# Swapping nanobody residues at a site on holo-[acyl-carrier-protein] synthase

The target, holo-[acyl-carrier-protein] synthase from a Bacillota bacterium: MIHAGGLGVTFGIGVDVVDLPRIAKVLERFPQRFPERILSPREMDYCQRGRNFLGALAGRFAAKEAVMKALGVGLGQGISWQDIEILNENTGRPVVYLHGGLKTMAAKLGVGTILISISHGEVCAVAQALALRSGVGEI

The starting binder, a 115-residue nanobody: EVQLVESGGGLVQTGDSLRLSCAASGSIYGFYWSAWFRQAPGKQRELVARVDRFGNLDYADFAKVRFTISRDTAKQTVYLQMSSLRPEDTAVYYCAVSDLVPDYWGQGTQVTVSS

Numbering runs sequentially along each chain and follows no antibody scheme. All structures and binding effects here are computed, and none is measured.

The site is largely helical. Target Ile23, Val26, Phe30, Phe34, Phe61, Leu75 and Trp81 form a hydrophobic surface, bordered by charged residues including Arg22, Arg33, Arg37, Glu65 and Lys69. The binder meets it with Tyr29 and Tyr32 in CDR1, Arg53 and Phe54 in CDR2, and Leu100, Val101 and Pro102 in CDR3.

Each variant is compared with the parent sequence, meaning the best design up to that point. All swaps are in the binder.

## Ile28Trp, Tyr32Arg, Leu100Trp and Val101Glu

Predicted affinity decreases sharply, and the model cannot place this variant reliably. In the parent, Ile28 only grazes target Arg22, but Tyr32 hydrogen-bonds to target Glu65, Leu100 nestles among target Val26, Phe34, Phe61 and Trp81, and Val101 lies against target Phe30 and Phe34. Two new charges and a bulky indole may suit these mostly greasy surroundings poorly, though no swap can be singled out.

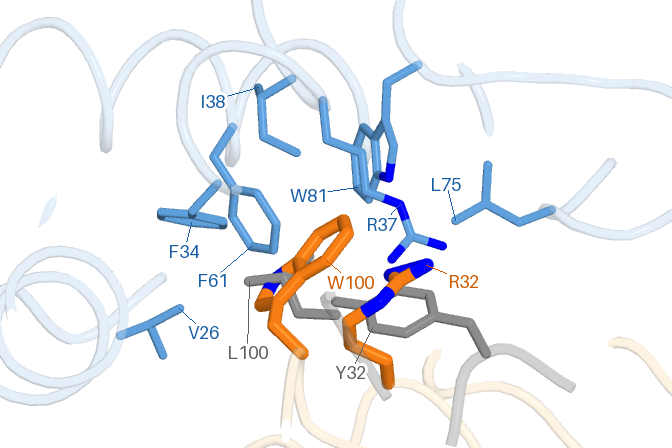
Leu100Trp and Tyr32Arg near target Phe34, Phe61, Leu75 and Trp81, with old side chains gray, new ones orange and target residues blue. Here and below, any dashes link polar atoms that lie close in one sampled model; the text counts only contacts that most of the models share.

## Ser27Pro, Tyr29Val, Tyr32Lys and Val101Ile

This variant is far inferior by the score and has no dependable pose. Ser27 makes no lasting target contact, and isoleucine is a mild change at 101. The likelier cost is removing two CDR1 rings: Tyr29 rests on target Arg22, Ile23 and Phe61, and Tyr32 on target Leu75 and Trp81.

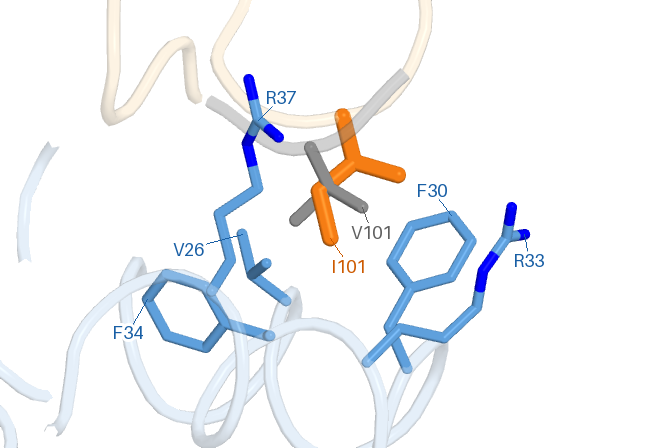
Val101Ile beside target Phe30, Arg33 and Phe34.

## Leu100Met

Alone, this swap is predicted to weaken binding greatly, leaving the pose uncertain. Leu100 fills the space between target Val26, Phe34, Phe61 and Trp81. Methionine is also hydrophobic but unbranched and more flexible, so it may fit less snugly with the loops as they stand in this parent.

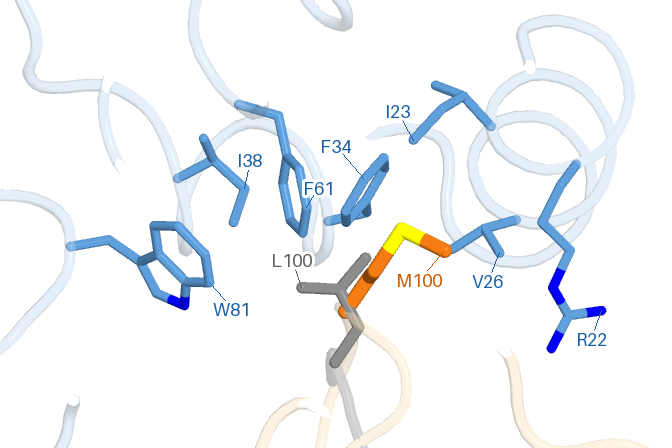
Leu100Met among target Val26, Phe34, Phe61 and Trp81.

## Ile28Val, Tyr32Phe, Leu100Trp and Tyr104Phe

Predicted affinity drops steeply, with no convincing placement. Ile28 and Tyr104 only brush target Arg22 and Arg29, respectively. Phe32 lacks the hydroxyl that reaches target Glu65, and Trp100 may overfill the leucine's pocket. Either could be responsible.

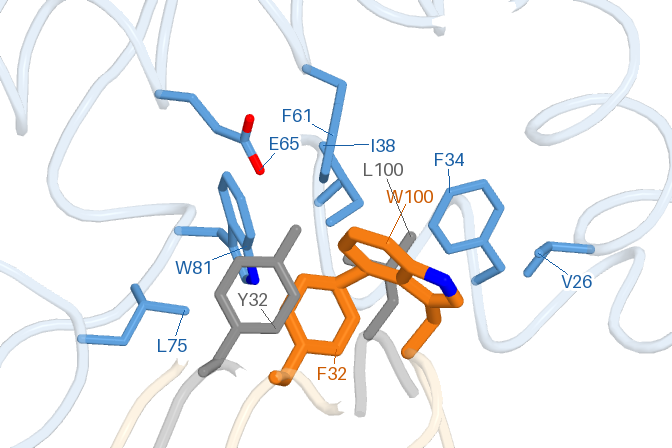
Leu100Trp and Tyr32Phe near target Phe34, Phe61, Glu65 and Trp81.

## Tyr29Gln

The variant is much inferior by the score, and its pose is unresolved. Tyr29 lays its ring against target Arg22, Ile23 and Phe61, with a backbone hydrogen bond to Arg22. Glutamine could still offer that backbone bond, so losing the broad aromatic face is the more plausible cause.

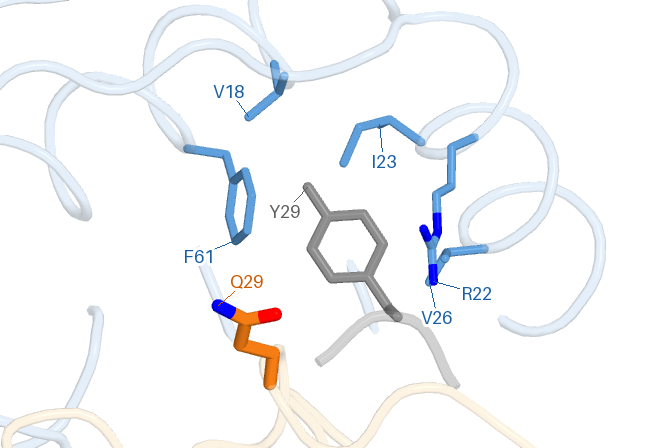
Tyr29Gln, overlaid on the parent's pose, near target Arg22, Ile23 and Phe61.

## Tyr32Leu

This swap is predicted to weaken binding severely, and no trustworthy pose emerges. Tyr32 spans two kinds of surface, touching target Leu75 and Trp81 while hydrogen-bonding to target Glu65. Leucine is shorter and has neither ring nor hydroxyl, which suggests that hydrophobicity alone is insufficient here.

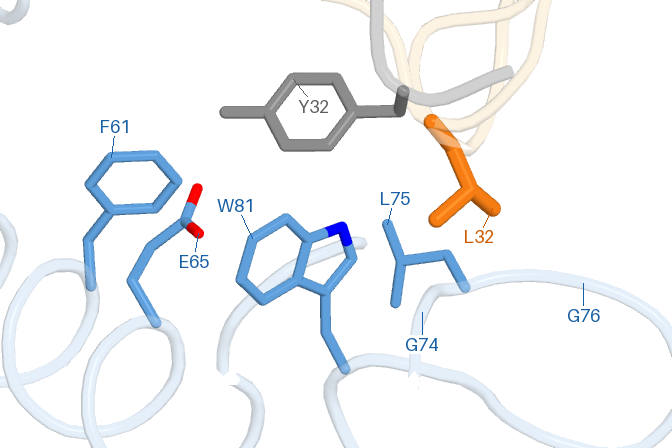
Tyr32Leu, overlaid on the parent's pose, near target Glu65, Leu75 and Trp81.

## Tyr29Trp

Predicted affinity increases. Trp29 keeps the tyrosine's packing against target Arg22, Ile23 and Phe61 and adds target Val26, although the backbone hydrogen bond to Arg22 disappears. Together with the glutamine result, this suggests that the position rewards a large aromatic surface. The variant becomes the parent sequence.

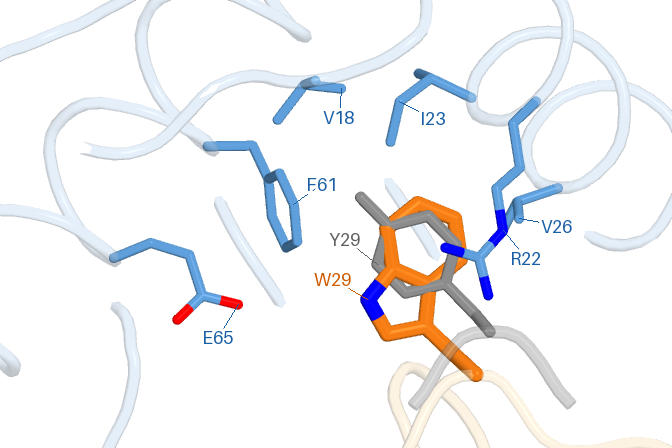
Tyr29Trp against target Arg22, Ile23, Val26 and Phe61.

## Trp33Met, Phe54Asp, Leu100Met and Pro102Gly

This combination is superior by the score and becomes the new parent sequence. Met33 keeps the tryptophan's contact with target Leu75. Asp54 gives up the phenylalanine's packing on target Met68, Lys69 and the Gly72 to Gly74 stretch, and only skims Lys69. Met100 retains target Val26, Phe34 and Phe61 and a backbone hydrogen bond to target Arg37, but loses Trp81. Gly102 trades the proline's contact with target Phe30 for another backbone hydrogen bond to Arg37, plausibly because glycine frees the loop and, unlike proline, has an amide hydrogen.

Other binder residues adjust too. Trp29 leaves target Arg22, Ile23 and Phe61 and gains Phe30, Tyr32 picks up target Phe61, and Arg53 adds a salt bridge to target Asp16. No single swap can take the credit. Leu100Met scores poorly alone in the starting sequence, so its acceptance here appears to depend on the surrounding changes.

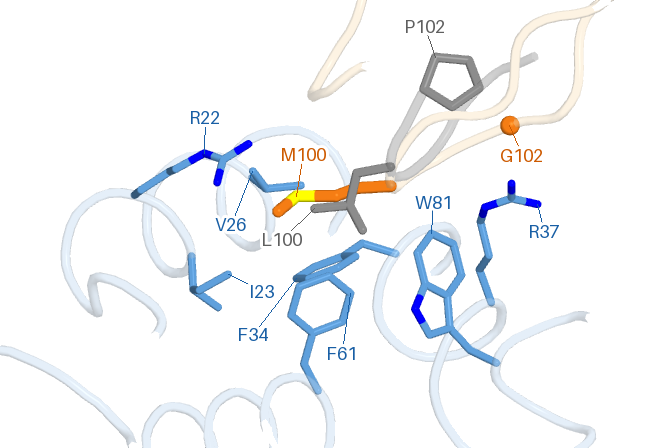
Leu100Met and Pro102Gly near target Val26, Phe34, Arg37 and Phe61.

## Ser98Gln

Predicted affinity is essentially unchanged. Ser98 in CDR3 lightly touches target Arg37 and Leu75, while the longer glutamine settles against Leu75, and binder Trp29 gains target Lys25. The extra contact brings no clear benefit, so the parent keeps serine.

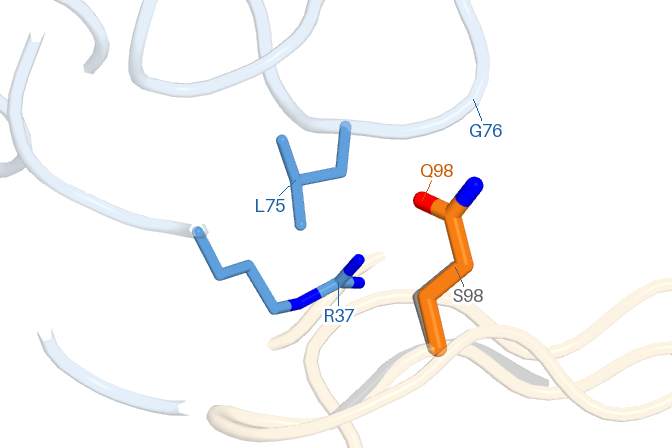
Ser98Gln near target Arg37, Leu75 and Gly76.

## Ser98Asn, Val101Leu, Gly102Arg and Asp103Asn

These swaps are predicted to weaken binding drastically, and the model finds no firm pose. Ser98 is peripheral, while Val101 sits against target Phe30 and Phe34. Target Arg37 forms a backbone hydrogen bond with Gly102 and a salt bridge with Asp103. Removing that acid while adding a positive charge next door probably works against Arg37, though the swaps are not separated.

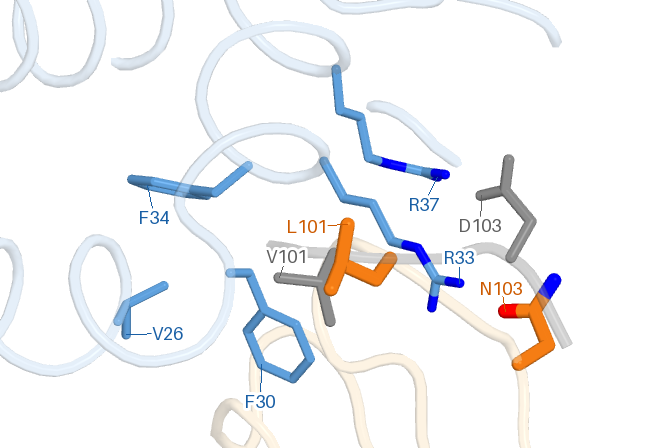
Val101Leu and Asp103Asn near target Phe30, Phe34 and Arg37.

## Gly30Phe

By the score, this CDR1 variant is far inferior. Where glycine hardly reaches target Arg22, phenylalanine lies against it. Binder Trp29 also gains target Arg29, and Tyr32 hydrogen-bonds to target Glu65. However, binder Asp54 now sits close to target Asp16. That repulsion, or strain from replacing a loop glycine, may outweigh the added contacts.

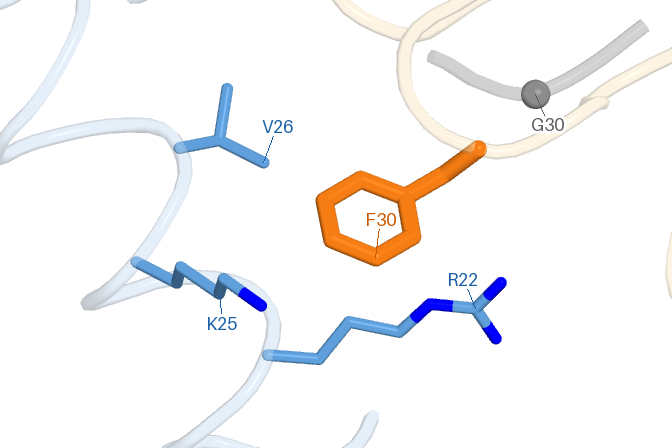
Gly30Phe beside target Arg22, Lys25 and Val26.

## Asp54Tyr, Asp58Ser, Gly102Ala and Asp103Ser

Predicted affinity falls a long way, with no reliable binding geometry. Asp54 and Asp58 make only glancing contact with target Lys69 and Gln77, respectively. Gly102 and Asp103 both engage target Arg37, so restricting that backbone and removing the salt bridge are the stronger suspects.

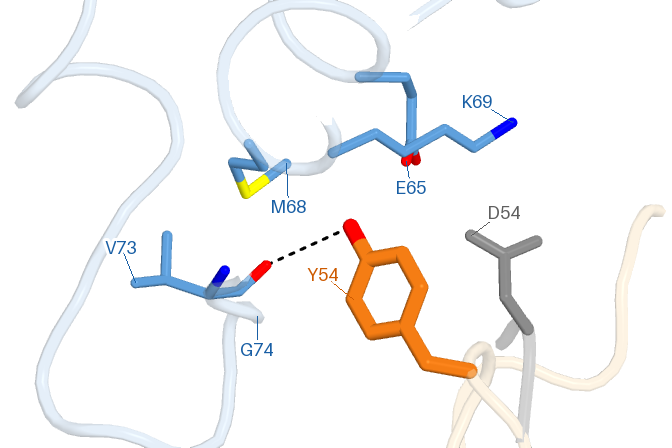
Asp54Tyr near target Glu65, Met68, Lys69 and Val73.

## Tyr32Gln, Asp54Glu, Met100Gln and Val101Trp

The variant is greatly inferior by the score and cannot be positioned with confidence. Asp54Glu preserves a peripheral charge. The glutamines, however, put polar amides where Tyr32 and Met100 cover target Phe61 and its hydrophobic neighbors, and Trp101 may be too large for the valine's spot by target Phe30 and Phe34.

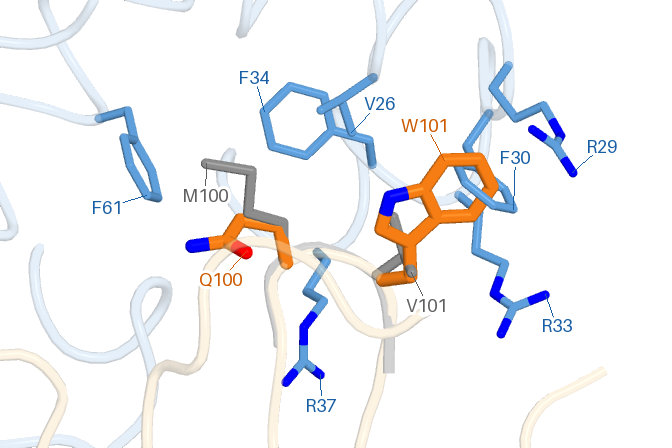
Met100Gln and Val101Trp, overlaid on the parent's pose, near target Val26, Phe30, Phe34 and Phe61.

## Arg50Lys, Asp99Asn, Val101Ile and Asp103Glu

Together these are predicted to weaken binding, and the pose shifts. Lys50 loses the arginine's faint contact with the target's Leu75 to Gln77 loop. Asn99 keeps the backbone hydrogen bond to target Arg37, and Ile101 keeps the valine's contacts while adding packing on target Arg33. Glu103 rests on target Leu75 and no longer pairs with Arg37.

Binder Trp29 also loses target Val26, and Tyr32 loses target Phe61 and Glu65. New contacts, such as binder Phe31 on target Arg22 and binder Phe37 on target Leu75, apparently do not compensate. Conservative swaps can add up to a different fit.

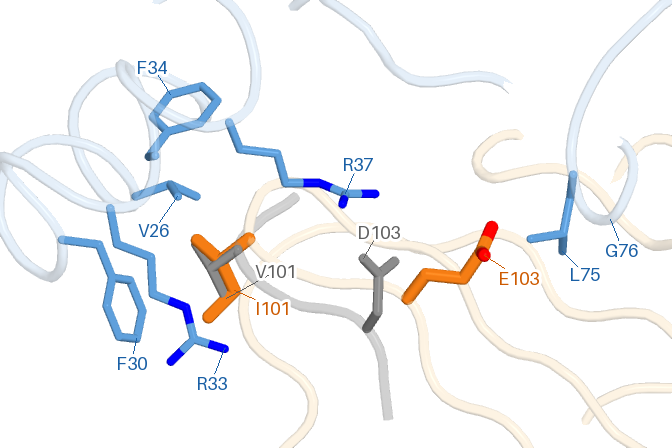
Val101Ile and Asp103Glu near target Phe30, Arg33, Arg37 and Leu75.

## Asp99Glu

Predicted affinity decreases substantially. Glu99 keeps both the charge and the backbone hydrogen bond to target Arg37, and binder Trp29 gains target Arg29. The contacts do not explain the loss, although the shorter aspartate might help shape CDR3.

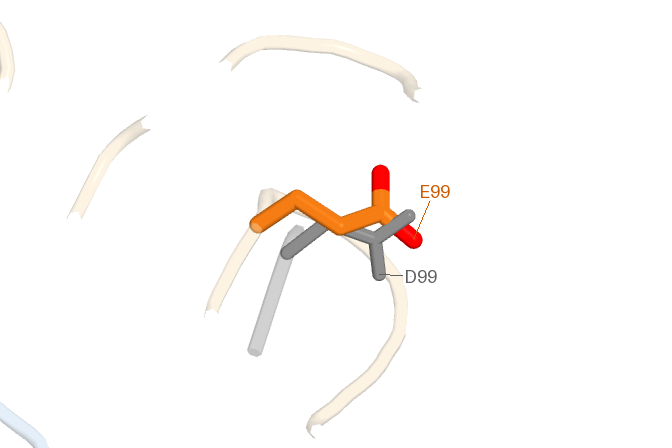
Asp99Glu, with no target residue close enough to be drawn.

## Arg50His, Arg53Asn, Asp54Gln and Val101Tyr

This set is predicted to weaken binding considerably and yields no settled pose. Arg50 and Asp54 are marginal contacts, but Arg53 forms salt bridges with target Asp16 and Glu65, which neutral asparagine cannot replace. Tyr101 may also crowd target Phe30 and Phe34.

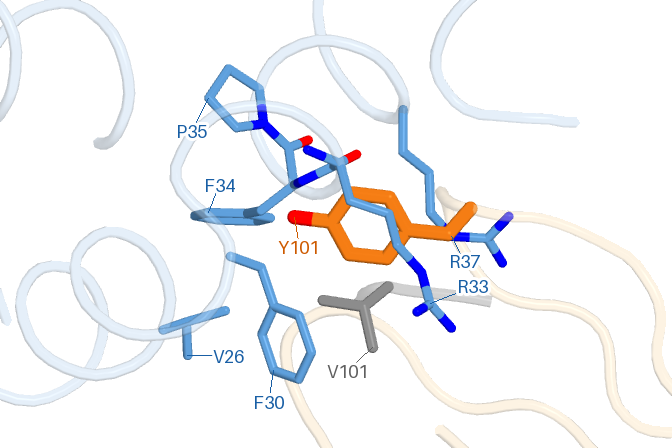
Val101Tyr, overlaid on the parent's pose, near target Phe30, Arg33 and Phe34.

## Arg50Tyr

The score puts this variant about level with the parent. Tyrosine replaces a slight touch on target Leu75, Gly76 and Gln77 with a hydrogen bond to the Leu75 backbone. At the interface's edge, such a bond may do little more than replace one to water. The parent keeps Arg50.

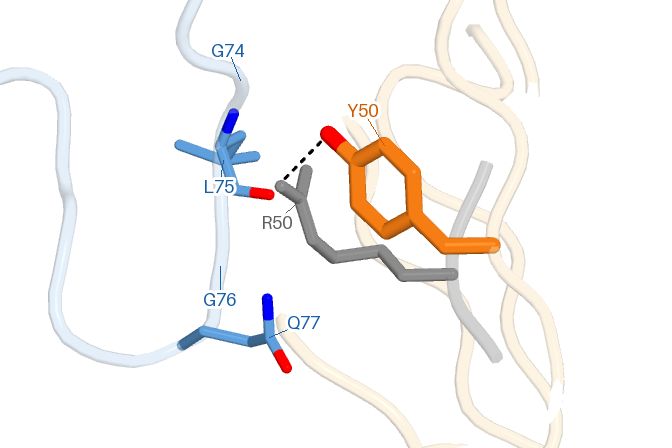
Arg50Tyr beside target Gly74, Leu75, Gly76 and Gln77.

## Tyr32Asn, Asp58Phe, Asp99Tyr and Tyr104Phe

Predicted affinity is far lower. Asn32 hydrogen-bonds to target Glu65 but lacks the tyrosine's packing on target Phe61, Leu75 and Trp81. Tyr99 loses the backbone hydrogen bond to target Arg37, as does the unchanged Gly102, and Trp29 leaves target Phe30. Phe58 makes no stable contact, and position 104 still just brushes target Arg33. Binder Met33, Phe37 and Arg50 gain contacts along the target's Gly72 to Gly76 loop, but these seem a poor exchange for the central ones.

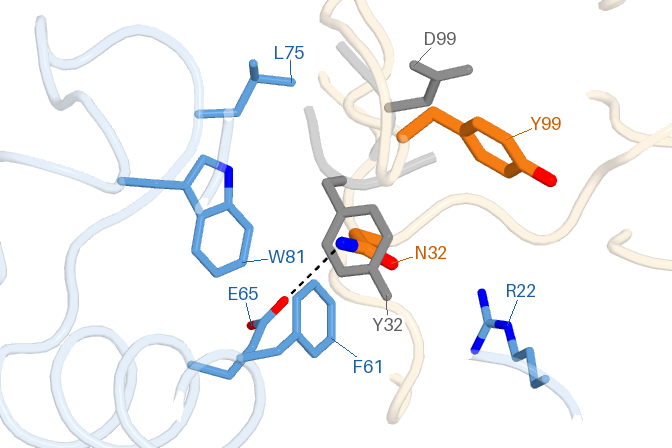
Tyr32Asn and Asp99Tyr, with target Arg22, Phe61, Glu65, Leu75 and Trp81 drawn.

## What this target wants from a binder

The best design carries Tyr29Trp, Trp33Met, Phe54Asp, Leu100Met and Pro102Gly. It is far superior to the start by the score, though its modelled interface is only moderately confident.

Its sequence is: EVQLVESGGGLVQTGDSLRLSCAASGSIWGFYMSAWFRQAPGKQRELVARVDRDGNLDYADFAKVRFTISRDTAKQTVYLQMSSLRPEDTAVYYCAVSDMVGDYWGQGTQVTVSS

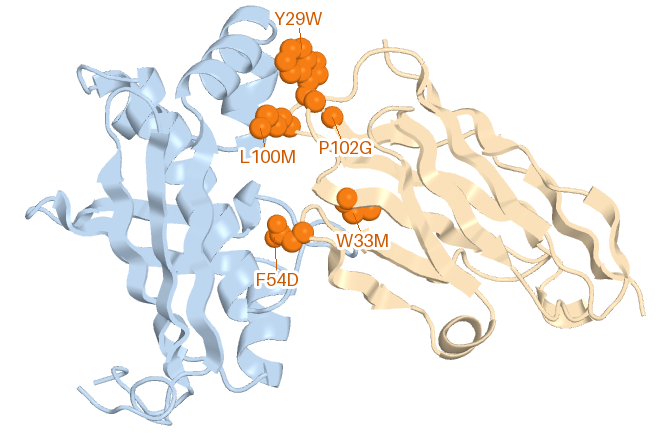
The final complex, with the target pale blue, the binder pale orange and side chains that differ from the start shown as orange spheres.

The predictions favor large aromatics in CDR1: Trp29 against target Val26 and Phe30, and Tyr32 across target Phe61, Glu65, Leu75 and Trp81. Met33 adds hydrophobic contact with target Leu75. In CDR3 they favor a medium hydrophobic side chain at 100, leucine or methionine depending on context, and compact Val101 against target Phe30 and Phe34.

Polar anchors flank this core. Binder Arg53 pairs with target Asp16 and Glu65, despite lying near target Lys69. Target Arg37 is held by backbone hydrogen bonds from Asp99, Met100 and Gly102 and a salt bridge from Asp103.

Single swaps argue against glutamine at 29, leucine at 32, phenylalanine at 30 and glutamate at 99. With less certainty, combined swaps argue against polar or bulky aromatic residues at 100 and 101, and against replacing Arg53, Gly102 or Asp103. Positions 50 and 98 each tolerate a change, but the added edge contacts bring no clear predicted gain.